How can a small binder hold a surface that offers exposed aromatic rings in one place, positive charge in another, and loop backbone that needs hydrogen-bonding partners in between? That is the problem posed by the [Ribosomal protein bS18]-alanine N-acetyltransferase from a Marinimicrobia bacterium, an enzyme that acetylates the N-terminal alanine of a ribosomal protein. The binder is a nanobody, a single antibody domain that reaches its target mainly through three loops, CDR1, CDR2 and CDR3. All structures and binding effects described here are computed, not measured, and whether any of these designs really binds is unknown.

Target sequence: MIISAHLSQLDEIVSIENSSFEKPWTRNQIKGDIQANISSENWVYTLDGKVVGYIFGWISQNKFHLHNIAVHPDHLRKKIGKKLIKHIILIVADQKVNVILLEVSVNNFSARKCYQSLGFVQTGIRKDYYSKGDDAILYNLEIN

Starting nanobody: EVQLVESGGGLVQAGGSLRLSCVASGISATIDFAAWYRQPPGNERDWVATIFGDRTGYADSVKGRFTVSRDNAKNTLYLQMNSLEPEDTATYYCWDHHRNIWGQGTLVTVSS

Here is the predicted structure of the unmutated complex.
Amino acid sequence: MIISAHLSQLDEIVSIENSSFEKPWTRNQIKGDIQANISSENWVYTLDGKVVGYIFGWISQNKFHLHNIAVHPDHLRKKIGKKLIKHIILIVADQKVNVILLEVSVNNFSARKCYQSLGFVQTGIRKDYYSKGDDAILYNLEIN
Amino acid sequence: EVQLVESGGGLVQAGGSLRLSCVASGISATIDFAAWYRQPPGNERDWVATIFGDRTGYADSVKGRFTVSRDNAKNTLYLQMNSLEPEDTATYYCWDHHRNIWGQGTLVTVSS
Repeated sequence: MIISAHLSQLDEIVSIENSSFEKPWTRNQIKGDIQANISSENWVYTLDGKVVGYIFGWISQNKFHLHNIAVHPDHLRKKIGKKLIKHIILIVADQKVNVILLEVSVNNFSARKCYQSLGFVQTGIRKDYYSKGDDAILYNLEIN
Repeated sequence: EVQLVESGGGLVQAGGSLRLSCVASGISATIDFAAWYRQPPGNERDWVATIFGDRTGYADSVKGRFTVSRDNAKNTLYLQMNSLEPEDTATYYCWDHHRNIWGQGTLVTVSS
């Protein structure tokens, strides 16, 4: 089931974060994002009461800005990422949000493949955004 | 590499004010999603305030006293701290959310 992220789930989210990313957010960064809940939409996917995925983002200027999405490695190929994205589309439908945006390193090939498989399309580049030669690729998913 | 440098910390009496700055430098050193955290002596680093686009968020302990802002032309994040209390004593860090990088921190000491 998909429910709002809560501080009681912090250890489970951190565990997935650490196994999913080369440069994961720290426990206190994830905690801070949960606490900064004004205009944020932070959700977890649970199976049998255990967190197996999450999506973090902020709504600003009628757009959902996806900041983090991850799925527990043992639960890949269950379309949990797609279900989390579909949930965001439903949640923001009455908030006049018409697009989901994200930025990702050009060098994060696995994340880029994941976003493309979810229907995101590249819309731009911020040259050298993270460091020299490490551009940010902008992706959009339009909500129709 | 983008680097963040905090400044503006120091010793201030309770009831006083300080303005912290966090300057981003390096290639493409814009700040558009960022936060302030603080680490009281002997404690964990705790969230203080976040700014993204036209939105801000504040920890309950600082609402109404602290204001986060930024100056995009200077690639600088600010934290205006008013009505300071001894409990605000901490090392203050800025965090660039998009890049997941931290500054080195600036110490704020609030004396009674």

Residues are numbered sequentially along each chain as shown. In the starting model, binder F33, T50, F52 and R55 pack around the target's W58, while D32 forms a salt bridge with target R126. In CDR3, W95 and H97 pack on target W25, R99 and H98 meet target Y129, and N100 hydrogen-bonds to target K23 and Q29. Each trial below edits the parent, meaning the best design so far.

What happens when S28Q in CDR1 is combined with R99Y in CDR3? The modelled interface deteriorates, so the starting design remains the parent. Q28 keeps the side-chain hydrogen bond to the backbone of target K127. Y99 still packs on target Y129 but gives up the arginine's hydrogen bond to that residue's backbone. H98 gains a hydrogen bond to Y129, so the contacts alone do not settle why the pair falls behind.

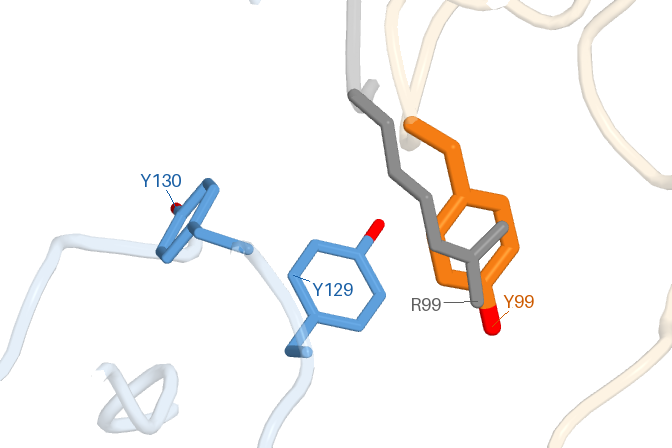
Close-up of R99Y beside target Y129 and Y130, with the old side chain gray, the new one orange and the target's residues blue. Only one of the repeated predictions is pictured each time, with dashes for its possible hydrogen bonds; the description keeps to bonds found in a majority of the models.

Can CDR2 take smaller side chains through T50G and T56S? This pair is predicted to be harmful, and the parent is unchanged. T50 packs on target W58, whereas G50 makes no steady contact. S56, like T56, only grazes target I38. Glycine has no side chain to cover the tryptophan, which probably contributes to the loss. Binder Y37 also loses its hydrogen bond to the backbone of target N28, however, so the damage is not confined to the edited positions.

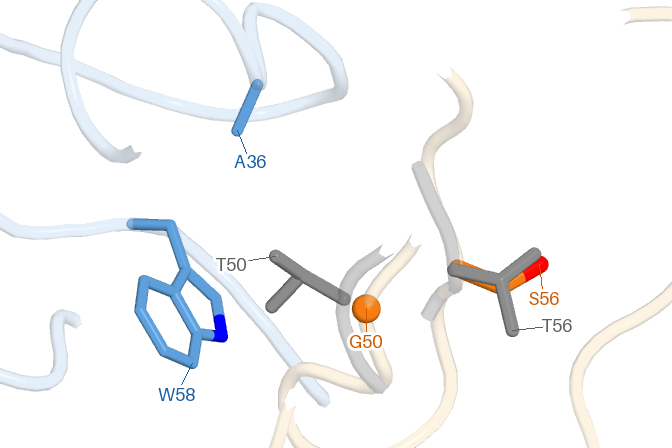
Close-up of T50G and T56S near target A36 and W58.

How does the tip of CDR3 respond to R99F with N100R? The result is a large predicted loss, and the parent stays in place. In the parent, R99 hydrogen-bonds to the backbone of target Y129 and packs on its ring. N100 bonds to K23 and Q29 and packs on K23 and W25. The edited model gives no placement reliable enough to read new contacts from. Exchanging the polar asparagine for a larger, charged arginine may disturb this spot, but the edits are not separated.

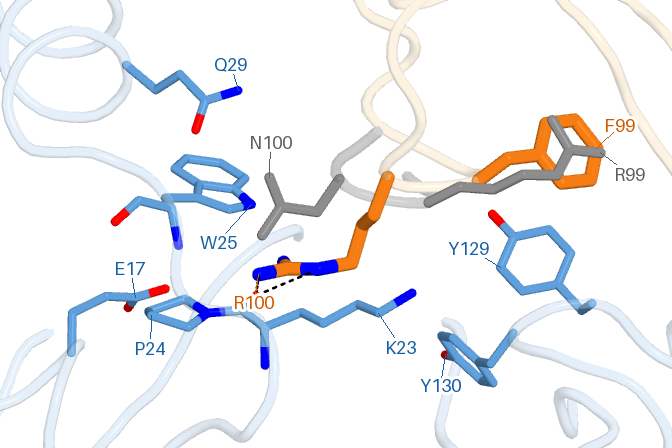
Close-up of R99F and N100R with target E17, K23, P24, W25, Q29, Y129 and Y130.

Would small polar residues serve at the same two positions, as R99S and N100S? Again the modelled interface deteriorates severely, and the parent is kept. The starting contacts are the same ones: R99 on target Y129, and N100 on K23, W25 and Q29. The new pose is too uncertain to show what replaces them. Serine is polar but shorter than either original residue, so lost reach is a reasonable suspicion, not a demonstrated cause.

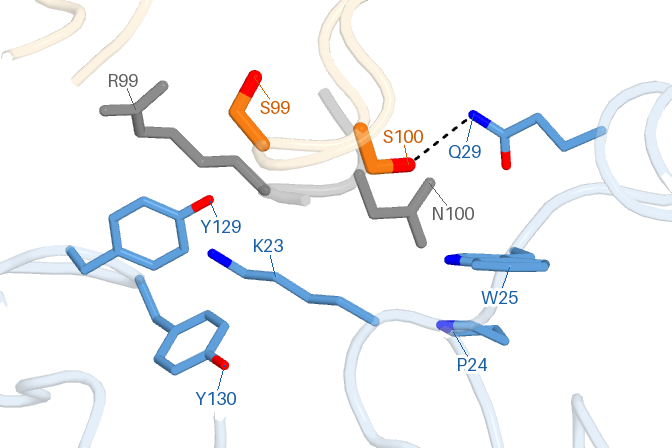
Close-up of R99S and N100S with target K23, P24, W25, Q29, Y129 and Y130.

What if R99S is instead paired with R55P in CDR2? This combination is predicted to be harmless, roughly level with the parent, which is not replaced. R55 hydrogen-bonds to target S39 and packs on W58; P55 packs on I38 instead. S99 still packs on Y129 without the arginine's hydrogen bond. Elsewhere, the binder's first residues gain contacts with target D128 and Y129 while F52 loses packing on S60 and H65. These exchanges may balance. With N100 left intact, R99S does not bring the large loss seen in the previous trial.

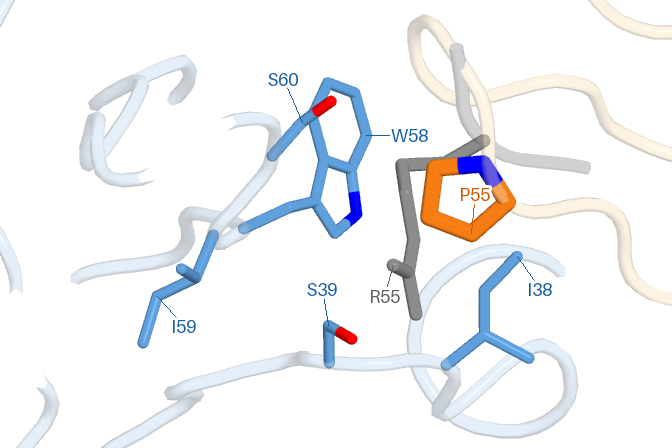
Close-up of R55P around target I38, S39, W58, I59 and S60.

How do W95Y and H97K, both in CDR3, change the meeting with target W25? They bring a predicted loss, and the parent carries on. W95 packs on target W25 and Q29; Y95 keeps Q29, adding a hydrogen bond, but leaves W25. H97 packs on W25, D33 and H67 and hydrogen-bonds to D33, while K97 has only a salt bridge with D33. A likely reason is that the new charge pairing does not repay the lost packing on W25. N100 also loses its bonds to K23, so other causes remain possible.

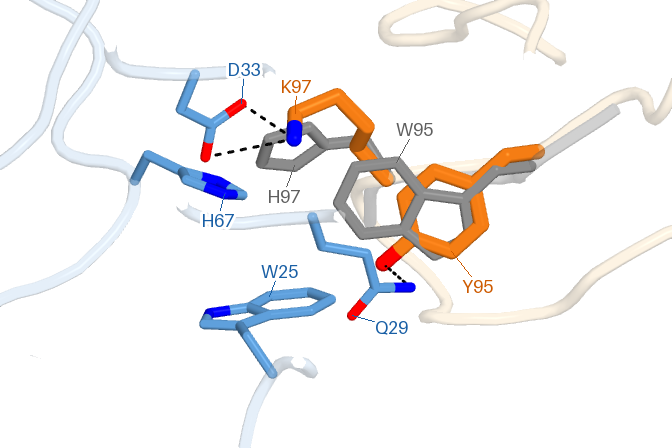
Close-up of W95Y and H97K near target W25, Q29, D33 and H67.

Can CDR2 carry positive charge through F52R and D54R? The modelled interface deteriorates, and the parent holds. F52 packs on target W58, S60 and H65. R52 retains W58 and hydrogen-bonds to the backbone of I38, but loses the other two. D54 has a hydrogen bond to S60; R54 has no steady contact at all. Replacing a nonpolar ring with a charged chain plausibly weakens packing here, although the trial cannot divide the blame between the edits.

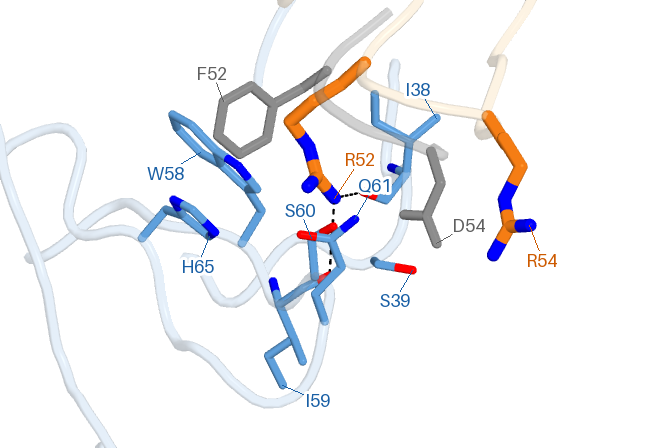
Close-up of F52R and D54R with target I38, S39, W58, I59, S60, Q61 and H65.

Does CDR3 accept the uncharged side chains of H97M and R99Q? The pair is predicted to be harmless, about equal to the parent, which does not change. M97 still packs on target W25 and H67 but drops the histidine's contacts with D33. Q99 still packs on Y129, without the hydrogen bond to its backbone. Methionine is nonpolar, so its retained packing may offset the missing polar contact.

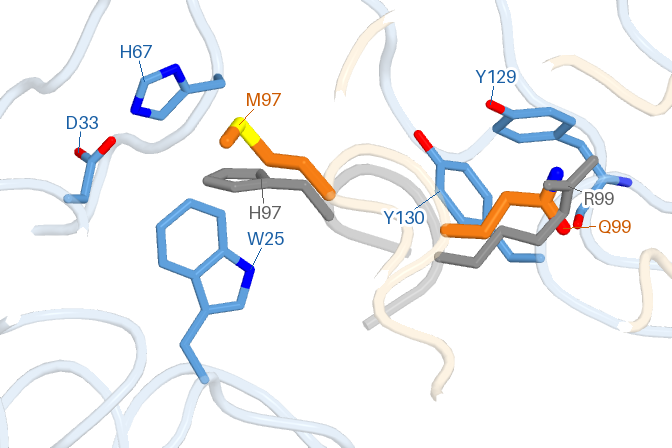
Close-up of H97M and R99Q with target W25, D33, H67, Y129 and Y130.

What does a large ring at the end of CDR2 do, when G57Y is joined by I101R in CDR3? There is no clear predicted change, and the parent remains. G57 hardly reaches target I38, while Y57 packs on A36 and W58. I101 has only a faint contact with K23, and R101 has no steady one. The tyrosine's added packing may be balanced by losses elsewhere: D54 loses its bond to S60, and R55 its packing on W58.

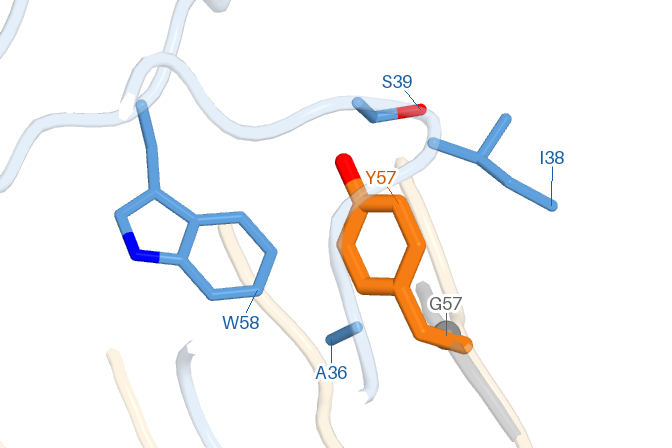
Close-up of G57Y near target A36, I38, S39 and W58.

What about smaller CDR2 edits, R55S and G57A? Here the modelled interface improves, and both edits enter the parent. S55 still packs on target W58 but gives up the arginine's hydrogen bond to S39. A57 packs on A36, which G57 did not. A small nonpolar side chain suits that alanine, a possible source of the gain. H98 also gains a hydrogen bond to Y129, and neither edit is tested alone.

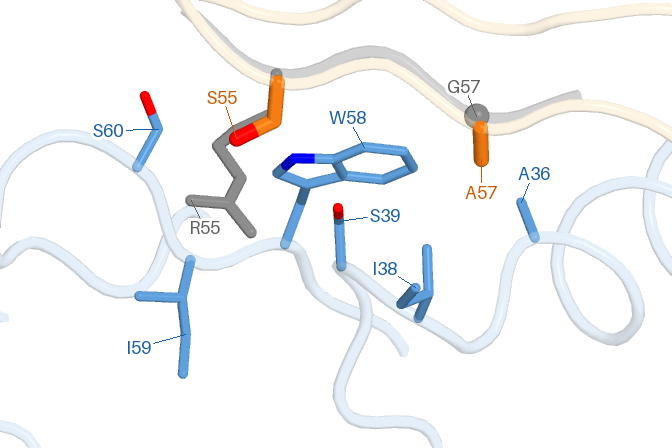
Close-up of R55S and G57A around target A36, I38, S39, W58, I59 and S60.

On this new parent, what do F52L in CDR2 and H98Y in CDR3 do together? They give a predicted gain, and both are carried forward. L52 keeps packing on target W58 and H65, loses it on S60 and H67, and makes a backbone hydrogen bond to S60. H98 packs on and hydrogen-bonds to Y129; Y98 loses that bond but packs on both Y129 and E103. The larger aromatic ring at 98 may help, though the credit belongs to the pair.

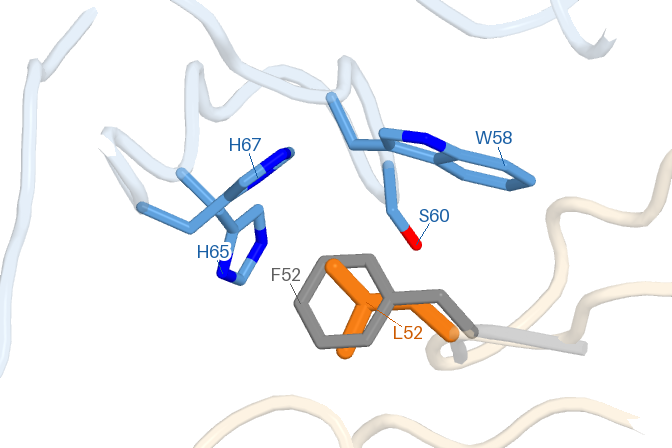
Close-up of F52L with target W58, S60, H65 and H67.

Where do the neighboring CDR3 edits H97L and Y98W lead? This pair is predicted to be helpful, and it joins the parent. L97 keeps packing on target W25 while losing H67 and the contacts with D33. Y98 packs on E103 and Y129; W98 keeps Y129, leaves E103, and adds H65 and H67. Tryptophan's broad aromatic surface plausibly suits this ring-rich patch, but the gain cannot be assigned to one edit.

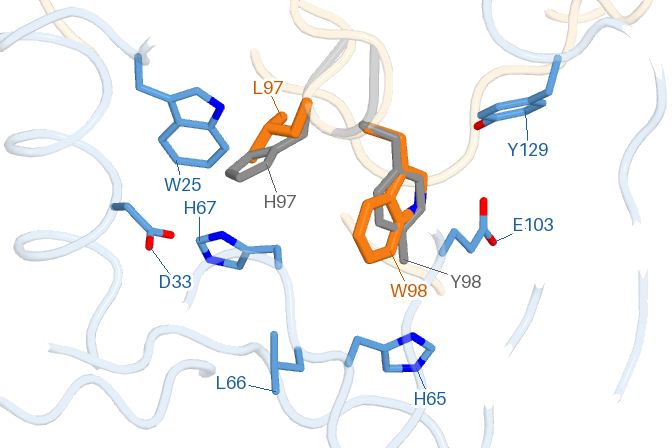
Close-up of H97L and Y98W with target W25, D33, H65, L66, H67, E103 and Y129.

Can a new acid in CDR2, G53D, accompany N100A in CDR3? The outcome is a large predicted loss, leaving the parent as it was. D53 gains a hydrogen bond to target S60 and packs on S60 and Q61. N100, however, hydrogen-bonds to K23 and Q29, and A100 makes no steady contact. Alanine's side chain cannot form hydrogen bonds, a likely part of the loss. D54 also loses bonds to S60 and Q61, so G53D is not cleared of blame.

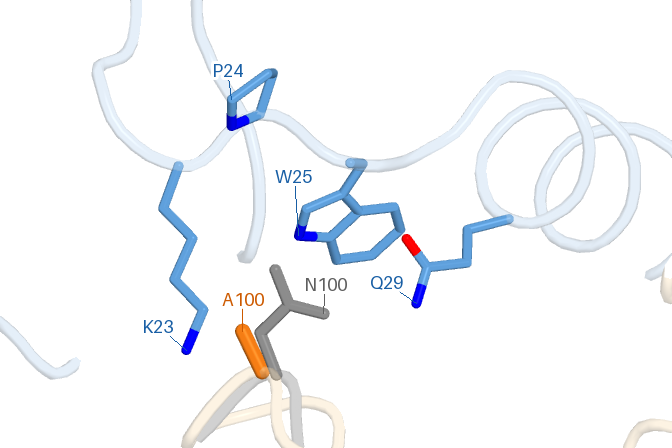
Close-up of N100A with target K23, P24, W25 and Q29.

How does the parent respond to T56E in CDR2 and R99V in CDR3? The modelled interface deteriorates badly, and neither edit is kept. T56 makes a backbone hydrogen bond to target S39, while E56 only brushes I38. R99 bonds to and packs on Y129; V99 has just marginal contact with Y129 and K23. The whole binder shifts, and D32 loses its salt bridge with R126. Valine's small nonpolar side chain may hold Y129 poorly, but the contacts do not show which edit drives the shift.

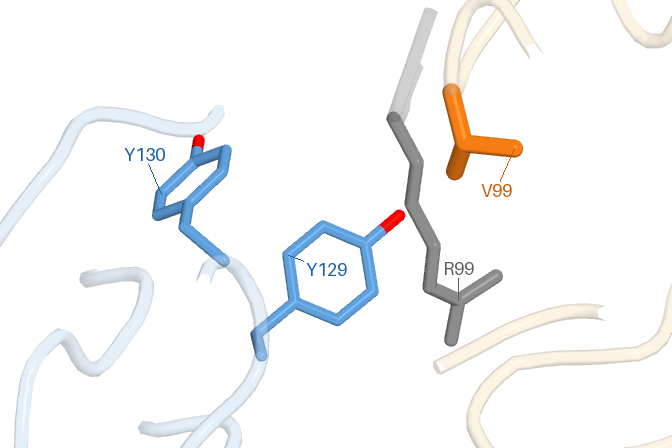
Close-up of R99V beside target Y129 and Y130.

What follows from changing both CDR3 residues that pack on W25, through W95Y and L97P? A large predicted loss follows, and the parent stands. W95 packs on target W25 and Q29, but Y95 only skims Q29. L97 packs on W25, while P97 has slight contact with W58 and H67. The binder again shifts, and D32 exchanges its salt bridge with R126 for a hydrogen bond to S60. Loss of nonpolar packing on W25 is a plausible contributor.

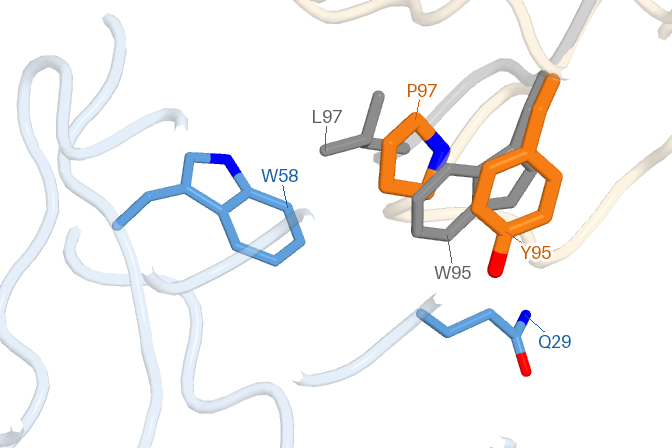
Close-up of W95Y and L97P with target Q29 and W58, the old binder laid onto the new pose.

Finally for CDR1, what do D32R and F33L do? They are predicted to be strongly harmful, so the parent is retained. D32 forms a salt bridge with target R126. R32 pairs with E103 instead, but places positive charge close to R126, where repulsion probably costs binding in the model. L33 still packs on W58 but loses the phenylalanine's contact with H67. The charge reversal is a sensible suspect, not an isolated cause.

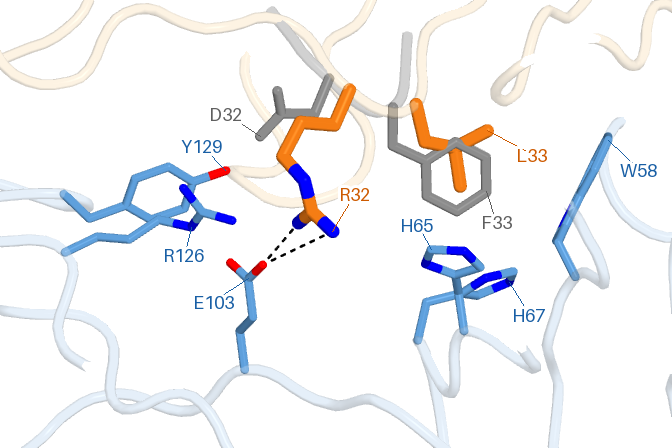
Close-up of D32R and F33L with target W58, H65, H67, E103, R126 and Y129.

The overall best is therefore the parent that emerges from H97L with Y98W. It differs from the start by F52L, R55S, G57A, H97L and H98W, and together these give a large predicted gain.

Final nanobody: EVQLVESGGGLVQAGGSLRLSCVASGISATIDFAAWYRQPPGNERDWVATILGDSTAYADSVKGRFTVSRDNAKNTLYLQMNSLEPEDTATYYCWDLWRNIWGQGTLVTVSS

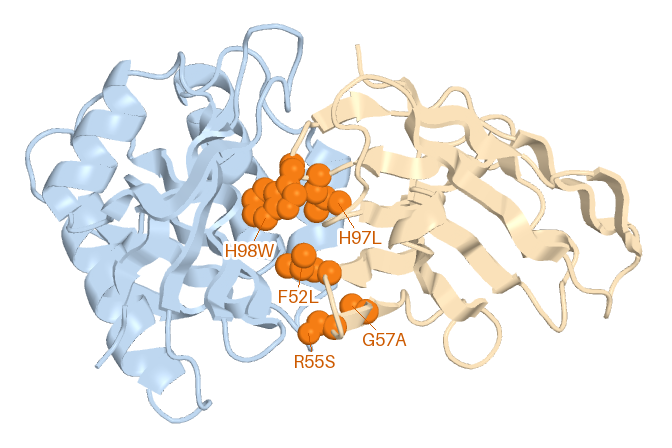
The whole final complex, with the target pale blue, the binder pale orange, and side chains that differ from the start shown as orange spheres.

What does this target want from a binder? The predictions favor nonpolar packing around target W25 and W58, with polar contacts at the edges. At 95, they favor tryptophan over tyrosine, though both tests include a change at 97. At 97, leucine appears in a gain and methionine in a neutral pair; lysine and proline, which lose packing on W25, appear in losses. At 98, a large aromatic suits the patch formed by H65, H67 and Y129.

In CDR2, leucine at 52 accompanies a gain and arginine a loss. Small residues at 55 and 57 also accompany a gain, while T50 covers W58 and D54 supplies hydrogen bonds to S60 and Q61. In CDR1, the favored pattern is an acid at 32 facing R126 and phenylalanine at 33 touching W58 and H67.

N100 deserves the most caution: arginine, serine and alanine there all come with large predicted losses, though always beside another edit. R99 is more forgiving, since serine and glutamine each appear in a harmless pair, but tyrosine, phenylalanine and valine appear only in losing ones. The advice is to keep N100, avoid positive charge at 32 and 52, and protect the packing on W25. Because every trial changes two residues, single edits would be the way to test these lessons.